# Side-chain swaps in a minibinder against ZapA

The target is cell division protein ZapA from Oceanospirillales.

Target sequence: MSNAPRNISVSLMGKDYVVACPPEAEPELLKAAAYLDQKMLEIKASGRIIGTEKVAVMAALNIAYELHNKQTSEQQTISGRLGELSKLIEATLPSAK

Starting binder: SNFPGYSDEDELVVLVIEAIAGGKLTIEVMKKLADKLENDDGDHDKLVKELIEIFKEAKAQSS

The two are predicted to dock like this:
Amino acid sequence: MSNAPRNISVSLMGKDYVVACPPEAEPELLKAAAYLDQKMLEIKASGRIIGTEKVAVMAALNIAYELHNKQTSEQQTISGRLGELSKLIEATLPSAK
Amino acid sequence: SNFPGYSDEDELVVLVIEAIAGGKLTIEVMKKLADKLENDDGDHDKLVKELIEIFKEAKAQSS
Repeated sequence: MSNAPRNISVSLMGKDYVVACPPEAEPELLKAAAYLDQKMLEIKASGRIIGTEKVAVMAALNIAYELHNKQTSEQQTISGRLGELSKLIEATLPSAK
Repeated sequence: SNFPGYSDEDELVVLVIEAIAGGKLTIEVMKKLADKLENDDGDHDKLVKELIEIFKEAKAQSS
């Protein structure tokens, strides 16, 4: 490890997370965290309280689909599954006041 | 316990951030994640651990 990671703090839906990050990767990590937060807020806005970790994974799947931006039978299947998973997660997650 | 209050849920969120930043969300990783979410039996702790494993495997792949 010629370039030691540093701890940086990122905020997702109002909670801070500490991520160990090499200095050269910091801009991409901050950009990824900001984009993830935006997607998580969009997913949360359509429903009640959803567990942050599940919202993050759903947001990650949506981001990944956008990045791969090619239609294949597997990508089309994933896109349909993401729609059904969003409904399932919304229905099975506890509603908090 | 290196980080007080650091949970499996927190670890999962960090792994998600790292995967996005590192470009590790391949089609195969996406399929594995979707499979676990679809087949969730309602055991939250189990699901979180399984998702963590998927991201850790993706991080360990060198090619």

All structures and binding changes here come from a computational model judging predicted interfaces, not from measurement.

## L12E/V16A

The predicted interface for L12E/V16A is far worse than that of the starting design, our first incumbent. In the binder's first helix, L12 rests against target E53 and V57, and V16 against target L36. The mutant cannot be placed on ZapA with confidence. Putting a carboxylate beside target E53 and shrinking a hydrophobic contact are both plausible causes, and neither swap is kept.

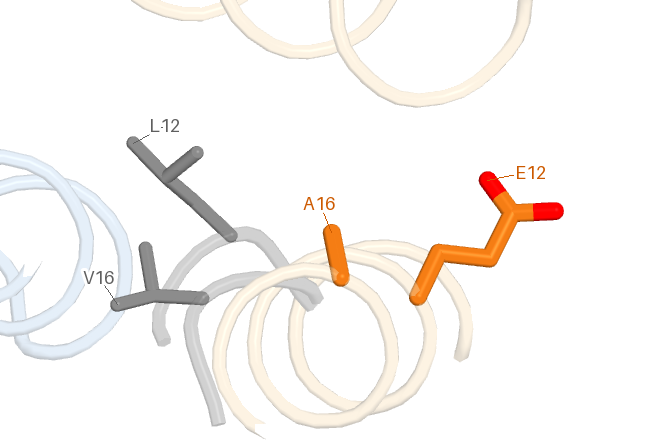
Close-up of L12E/V16A with the old binder laid onto the new pose, old side chains gray and new ones orange; target residues, blue in other close-ups, are too distant to be drawn. Each close-up shows one of several predicted models, with close polar atoms joined by dashes; some don't hold up in repeat predictions, and the text doesn't count them.

## V16S/L33Y

Introducing V16S/L33Y into the binder sharply lowers its predicted affinity. Binder V16 normally meets target L36, while L33, in helix 2, meets target L61. With both replaced, the model finds no reliable bound arrangement. Each swap brings a hydroxyl to a leucine contact, and tyrosine adds bulk, so either could spoil the fit. The starting design remains the incumbent.

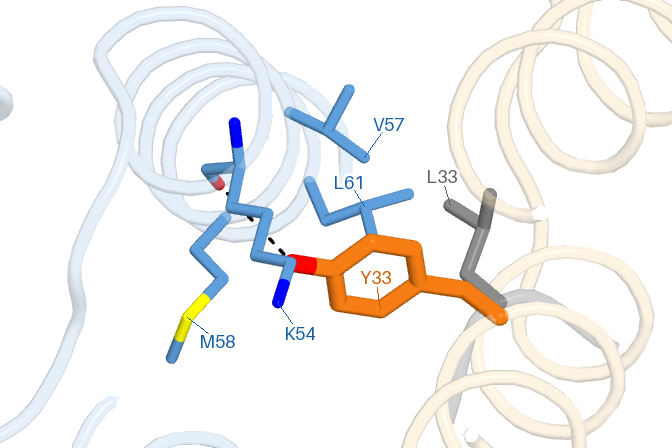
L33Y with target K54, V57, M58 and L61, the old binder laid onto the new pose.

## L25F/H44F

In silico, the affinity of L25F/H44F falls far below the incumbent's. Binder L25, in the loop after helix 1, lies on target A60 and A64 and makes a backbone hydrogen bond to target H68. Binder H44, in helix 3, hydrogen-bonds to target E53. The mutant's docking is too uncertain to read. Phenylalanine may be too bulky at 25, and it cannot supply the hydrogen bond at 44. Both swaps are dropped.

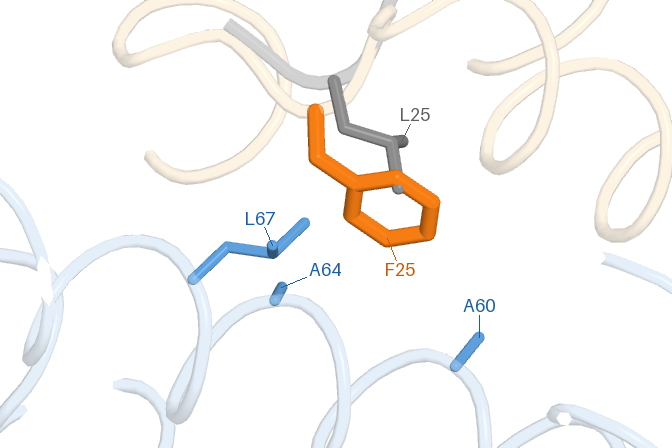
L25F beside target A60, A64 and L67.

## M30E/L47F

In the M30E/L47F mutant, predicted recognition of ZapA improves over the incumbent. In helix 2, binder M30 touches target L61, A64, Y65 and I78. Glutamate keeps A64 and Y65, gives up the other two and hydrogen-bonds to target H68. In helix 3, binder L47 only grazes target K54, whereas F47 lies against it.

Elsewhere, binder L25, A34 and L51 gain target I63, L61 and V57 respectively, while contacts with target A60 and E74 are lost. The gain could come from the hydrogen bond, the ring's longer reach or both. This mutant becomes the incumbent.

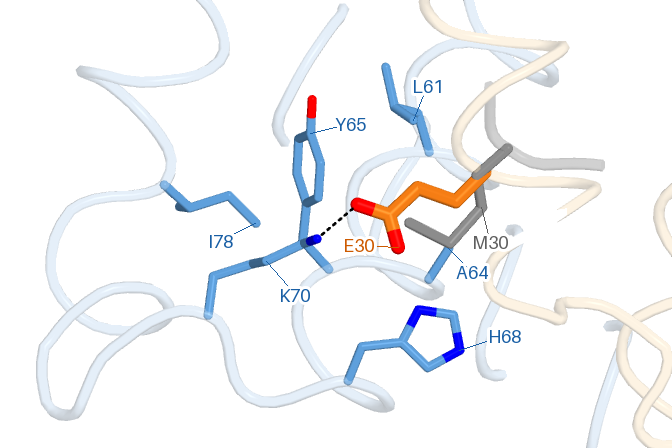
M30E among target L61, A64, Y65, H68, K70 and I78.

## E9S/E38T

The modelled interface for E9S/E38T is likely about as good as the incumbent's. Binder E9, in helix 1, sits close to the like-charged target E53, and serine replaces that encounter with a hydrogen bond. Position 38, in helix 2, has no lasting target contact in either design. Relieving the repulsion looks favorable, so the contacts do not explain the tie. The incumbent stays.

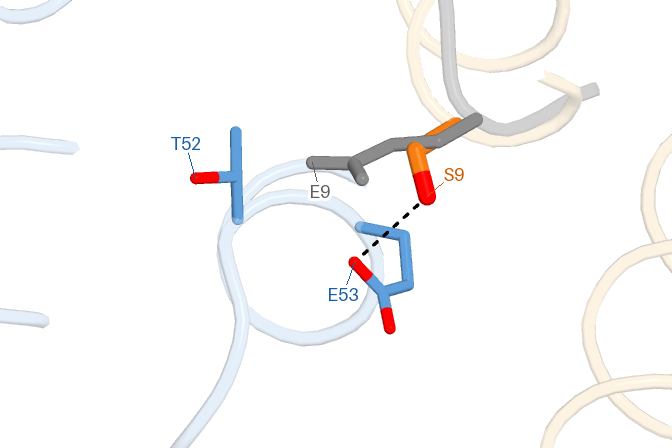
E9S next to target T52 and E53.

## D10E/D40Y

Introducing D10E/D40Y greatly lowers the binder's expected affinity. Binder D10, in helix 1, forms a salt bridge with target K15 and touches target Y17; in this mutant E10 retains only Y17. Binder D40, in the loop before helix 3, trades its salt bridge with target K54 for tyrosine contacts with target T92 and L93. The hydrogen bond from binder H44 to target E53 also disappears. The new packing apparently fails to repay the lost polar pairings, though this mutant cannot show which swap is responsible. The pair is set aside.

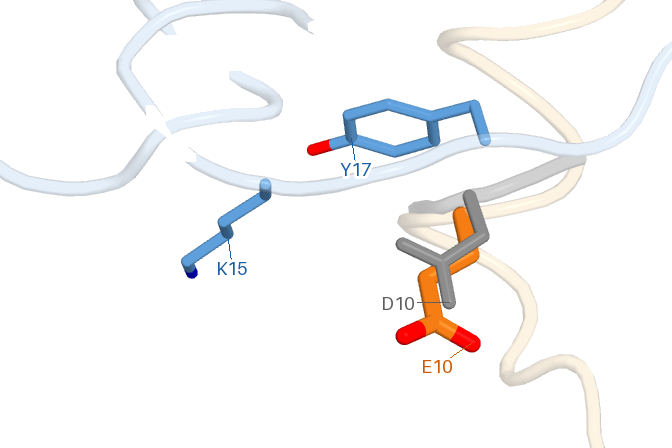
D10E with target K15 and Y17.

## V16I/L37W

Computed affinity for V16I/L37W rises above the incumbent's. With one extra carbon, binder I16 keeps target L36 and also reaches A56 and V57. In helix 2, binder L37 touches only target M58, whereas tryptophan spreads across I49, K54, V57 and M58. Binder L33 takes over from A34 against target L61. Both larger side chains seem to fill out a mostly hydrophobic surface, and they go forward together in the new incumbent.

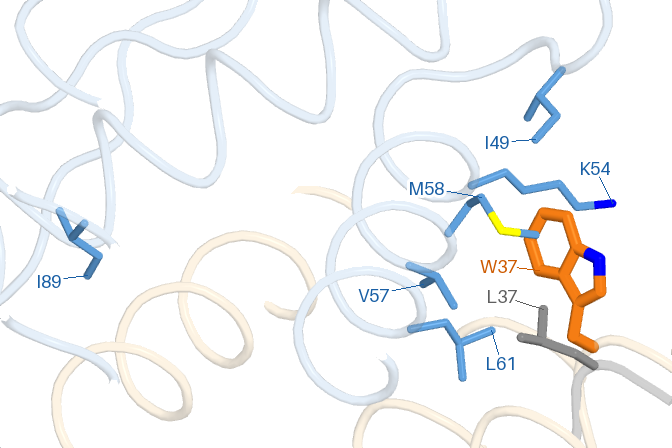
L37W among target I49, K54, V57, M58, L61 and I89.

## H44N/F47T

In the H44N/F47T mutant, modelled recognition of ZapA is about equal to the incumbent's. Both swaps lie in helix 3. Asparagine preserves the hydrogen bond to target E53, though not histidine's packing against it, and threonine gives up phenylalanine's contact with target K54. The tie suggests that a smaller hydrogen-bond donor can serve at 44 and that the ring at 47 is dispensable here. The incumbent keeps H44 and F47.

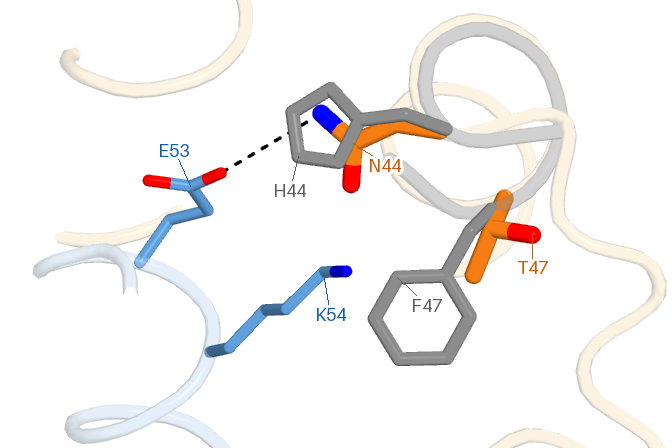
H44N/F47T beside target E53 and K54.

## E30I/V48I

The predicted interface for E30I/V48I is worse than the incumbent's. Binder I30 keeps target A64 and adds L61, L82 and L85, but cannot make glutamate's hydrogen bond to target H68. Binder I27 loses touch with H68 as well. In helix 3, position 48 contacts target E53 as either valine or isoleucine. Engaging H68 may matter more than the added hydrophobic contact, although extra bulk at 48 could also cost something. Neither swap is kept.

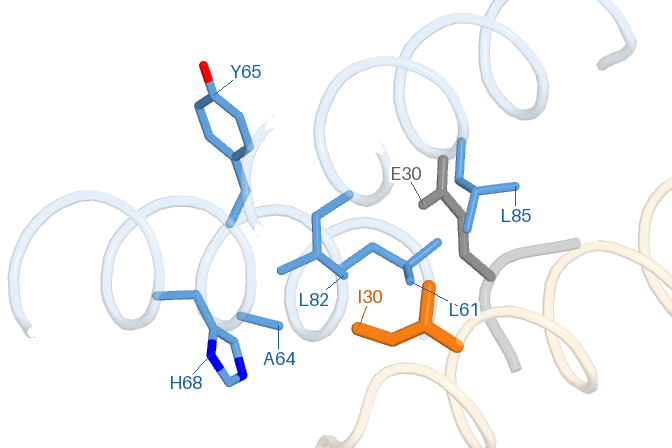
E30I among target L61, A64, Y65, H68, L82 and L85.

## D10F/D40Y

Putting D10F/D40Y into the binder lowers its predicted affinity by a wide margin. The two aspartates form salt bridges with target K15 and K54 respectively, which uncharged rings cannot reproduce, and no trustworthy complex emerges. Both mutants containing D40Y fare very badly, casting suspicion on that swap, but each also alters position 10. The incumbent is unchanged.

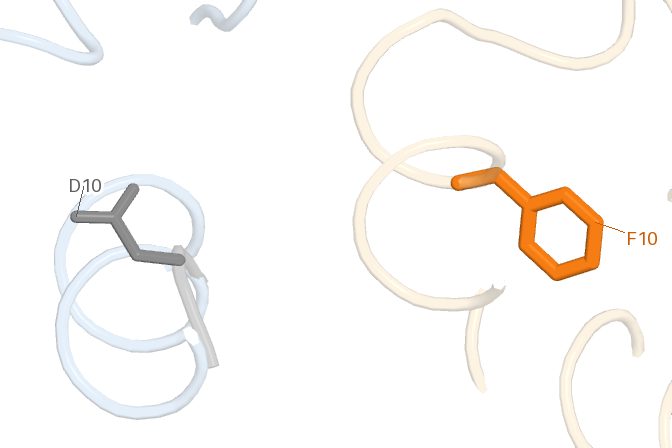
D10F with the old binder laid onto the new pose and no target residue near enough to draw.

## V14Y/G23W

In silico, the affinity of V14Y/G23W declines steeply relative to the incumbent. Binder V14, in helix 1, sits against Y17 and V19 on a target strand, while binder G23, in the following loop, has no stable partner. The model cannot settle on a placement for the mutant. Tyrosine may crowd the strand, or tryptophan may disturb a turn that relies on glycine's flexibility. Both are discarded.

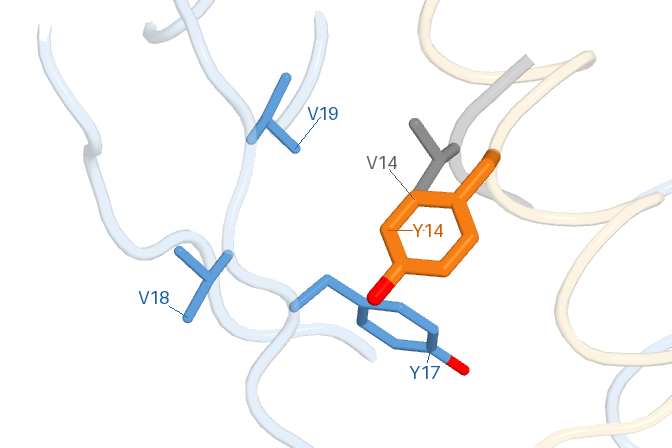
V14Y with target Y17, V18 and V19.

## D10E/V48T

In the D10E/V48T mutant, recognition of ZapA is predicted to improve over the incumbent. This time binder E10 keeps both the salt bridge to target K15 and the contact with Y17, and also lies along the lysine. Binder T48 touches target E53 as valine does, but is more polar, which may suit a charged neighbor.

Binder E9 gains a salt bridge to target K15 and a hydrogen bond to Y17, and binder F3 picks up target V18. The mutant becomes the incumbent. D10E is evidently acceptable in this setting, which points further toward D40Y as the earlier liability.

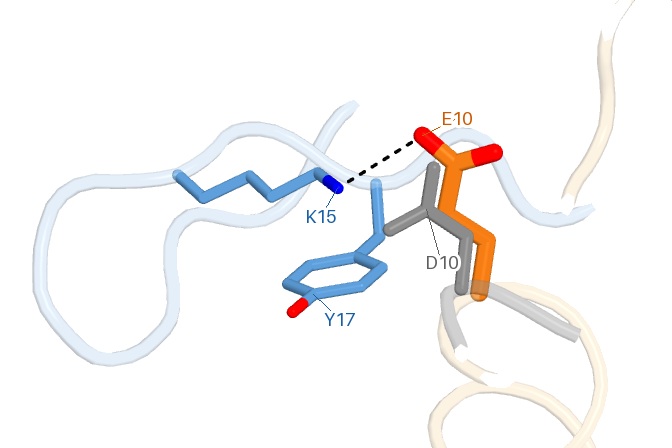
D10E alongside target K15 and Y17.

## L12I/I20A

The computed interface for L12I/I20A is far poorer than the incumbent's. In helix 1, binder L12 rests on target E53, but isoleucine only brushes E53 and V57. Binder I20 covers target A32 and L36, whereas alanine hardly reaches A32. Binder E9 also loses its links to target K15 and Y17, and binder I17 loses target A33. Although binder W37 gains target V57, helix 1 appears to loosen, through altered branching at 12, lost volume at 20 or both. The incumbent stands.

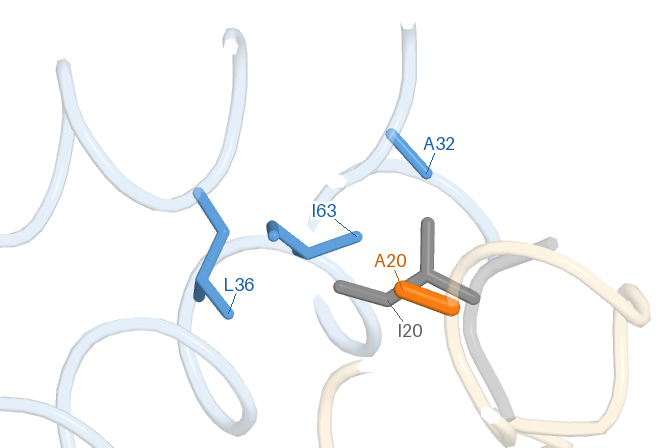
I20A facing target A32, L36 and I63.

## I27K/L51M

Introducing I27K/L51M raises the binder's predicted affinity. In helix 2, K27 keeps isoleucine's contact with target H68 and adds a backbone hydrogen bond to it. In helix 3, M51 meets target V57 just as leucine does. Binder W37 and F47 also gain contact with V57, while binder I17 loses target L29. The two flexible, unbranched side chains may let these helices settle more closely. This mutant is the new incumbent.

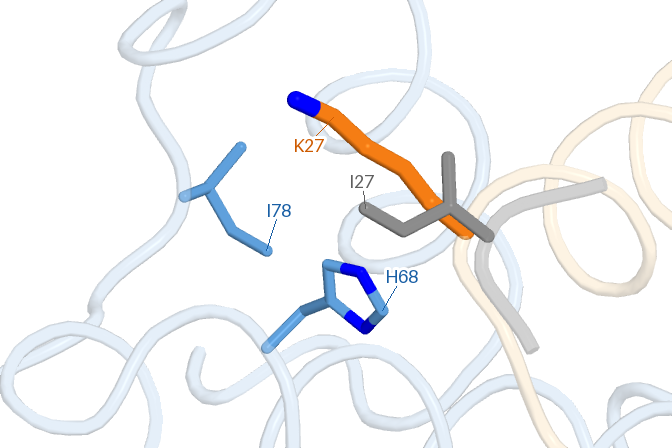
I27K with target H68 and I78.

## V14T/I17L

The predicted interface for V14T/I17L is likely on a level with the incumbent's. In helix 1, T14 keeps valine's contact with target V19 and adds Y17. Binder I17 touches target L12 and A33, while leucine shifts to L29, A32 and A33. Binder I16 loses target A60. Both swaps roughly preserve size and seem to exchange contacts of similar worth. Neither is adopted.

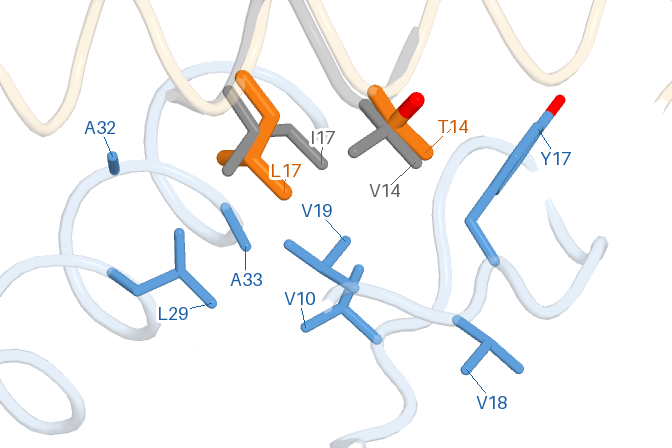
V14T/I17L among target V10, Y17, V18, V19, L29, A32 and A33.

## I17L/S62P

In the I17L/S62P mutant, computed recognition of ZapA roughly matches the incumbent's. Binder L17 again leaves target L12 for L29 and A32 while keeping A33. Position 62, at the end of helix 3, holds no steady contact as serine or proline. Binder E9 loses its hydrogen bond to target Y17, and binder I16 and A21 lose target A60 and E28. Position 17 appears to accept either isomer, and the incumbent is retained.

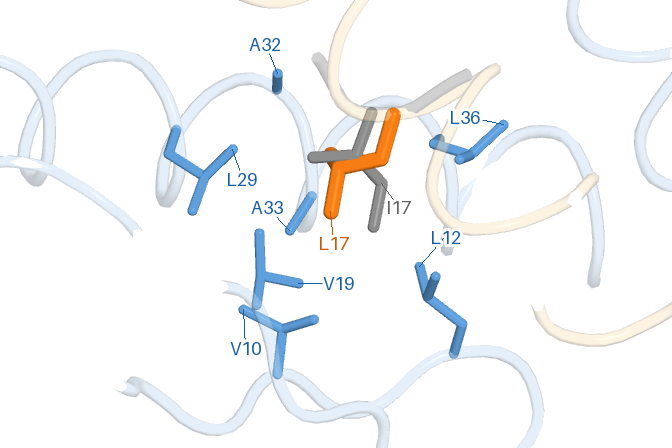
I17L among target V10, L12, V19, L29, A32, A33 and L36.

## The final design and what ZapA wants

The best design is the incumbent established by I27K/L51M. It carries D10E/V16I/I27K/M30E/L37W/L47F/V48T/L51M and is predicted to bind far better than the start, with a confidently modelled interface.

Final binder: SNFPGYSDEEELVVLIIEAIAGGKLTKEVEKKLADKWENDDGDHDKFTKEMIEIFKEAKAQSS

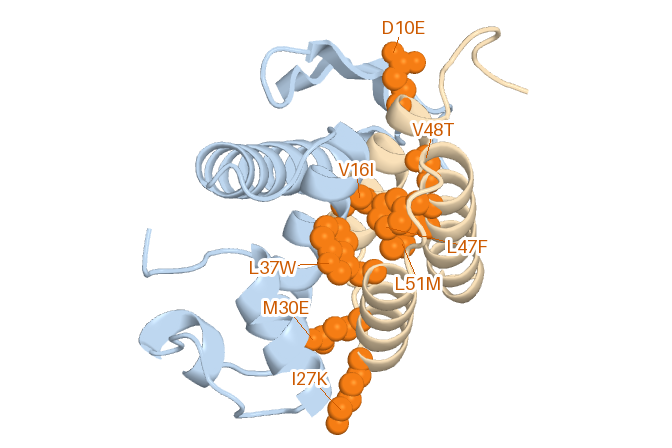
The whole final complex, with ZapA pale blue, the binder pale orange and side chains that differ from the start as orange spheres.

The predictions favor a well-filled hydrophobic center, though paired swaps make each position's role an inference. Binder I16 and I20 supply sizable aliphatic side chains around target L36, with isoleucine or leucine at 17. Binder L25 and L33 cover target I63, A64 and L61. A broad ring at 37 spans target I49, K54, V57 and M58, and binder M51 joins it at V57.

Around this center, they favor matched polar partners: acids at binder 10 and 40 for target K15 and K54, and histidine or asparagine at 44 for target E53. Near target H68 they favor K27 and E30, although only K27 still hydrogen-bonds to it in the final model. Binder position 48 accepts threonine, and 9, 14 and 47 tolerate small polar residues.

The predictions argue against shrinking binder 16 or 20, replacing leucine at 12 with glutamate or isoleucine, and exchanging the salt-bridging acids for rings. Aromatic bulk is accommodated at 37 and 47, but at 14, 23, 25, 33 and 44 it appears only in mutants predicted to bind far worse.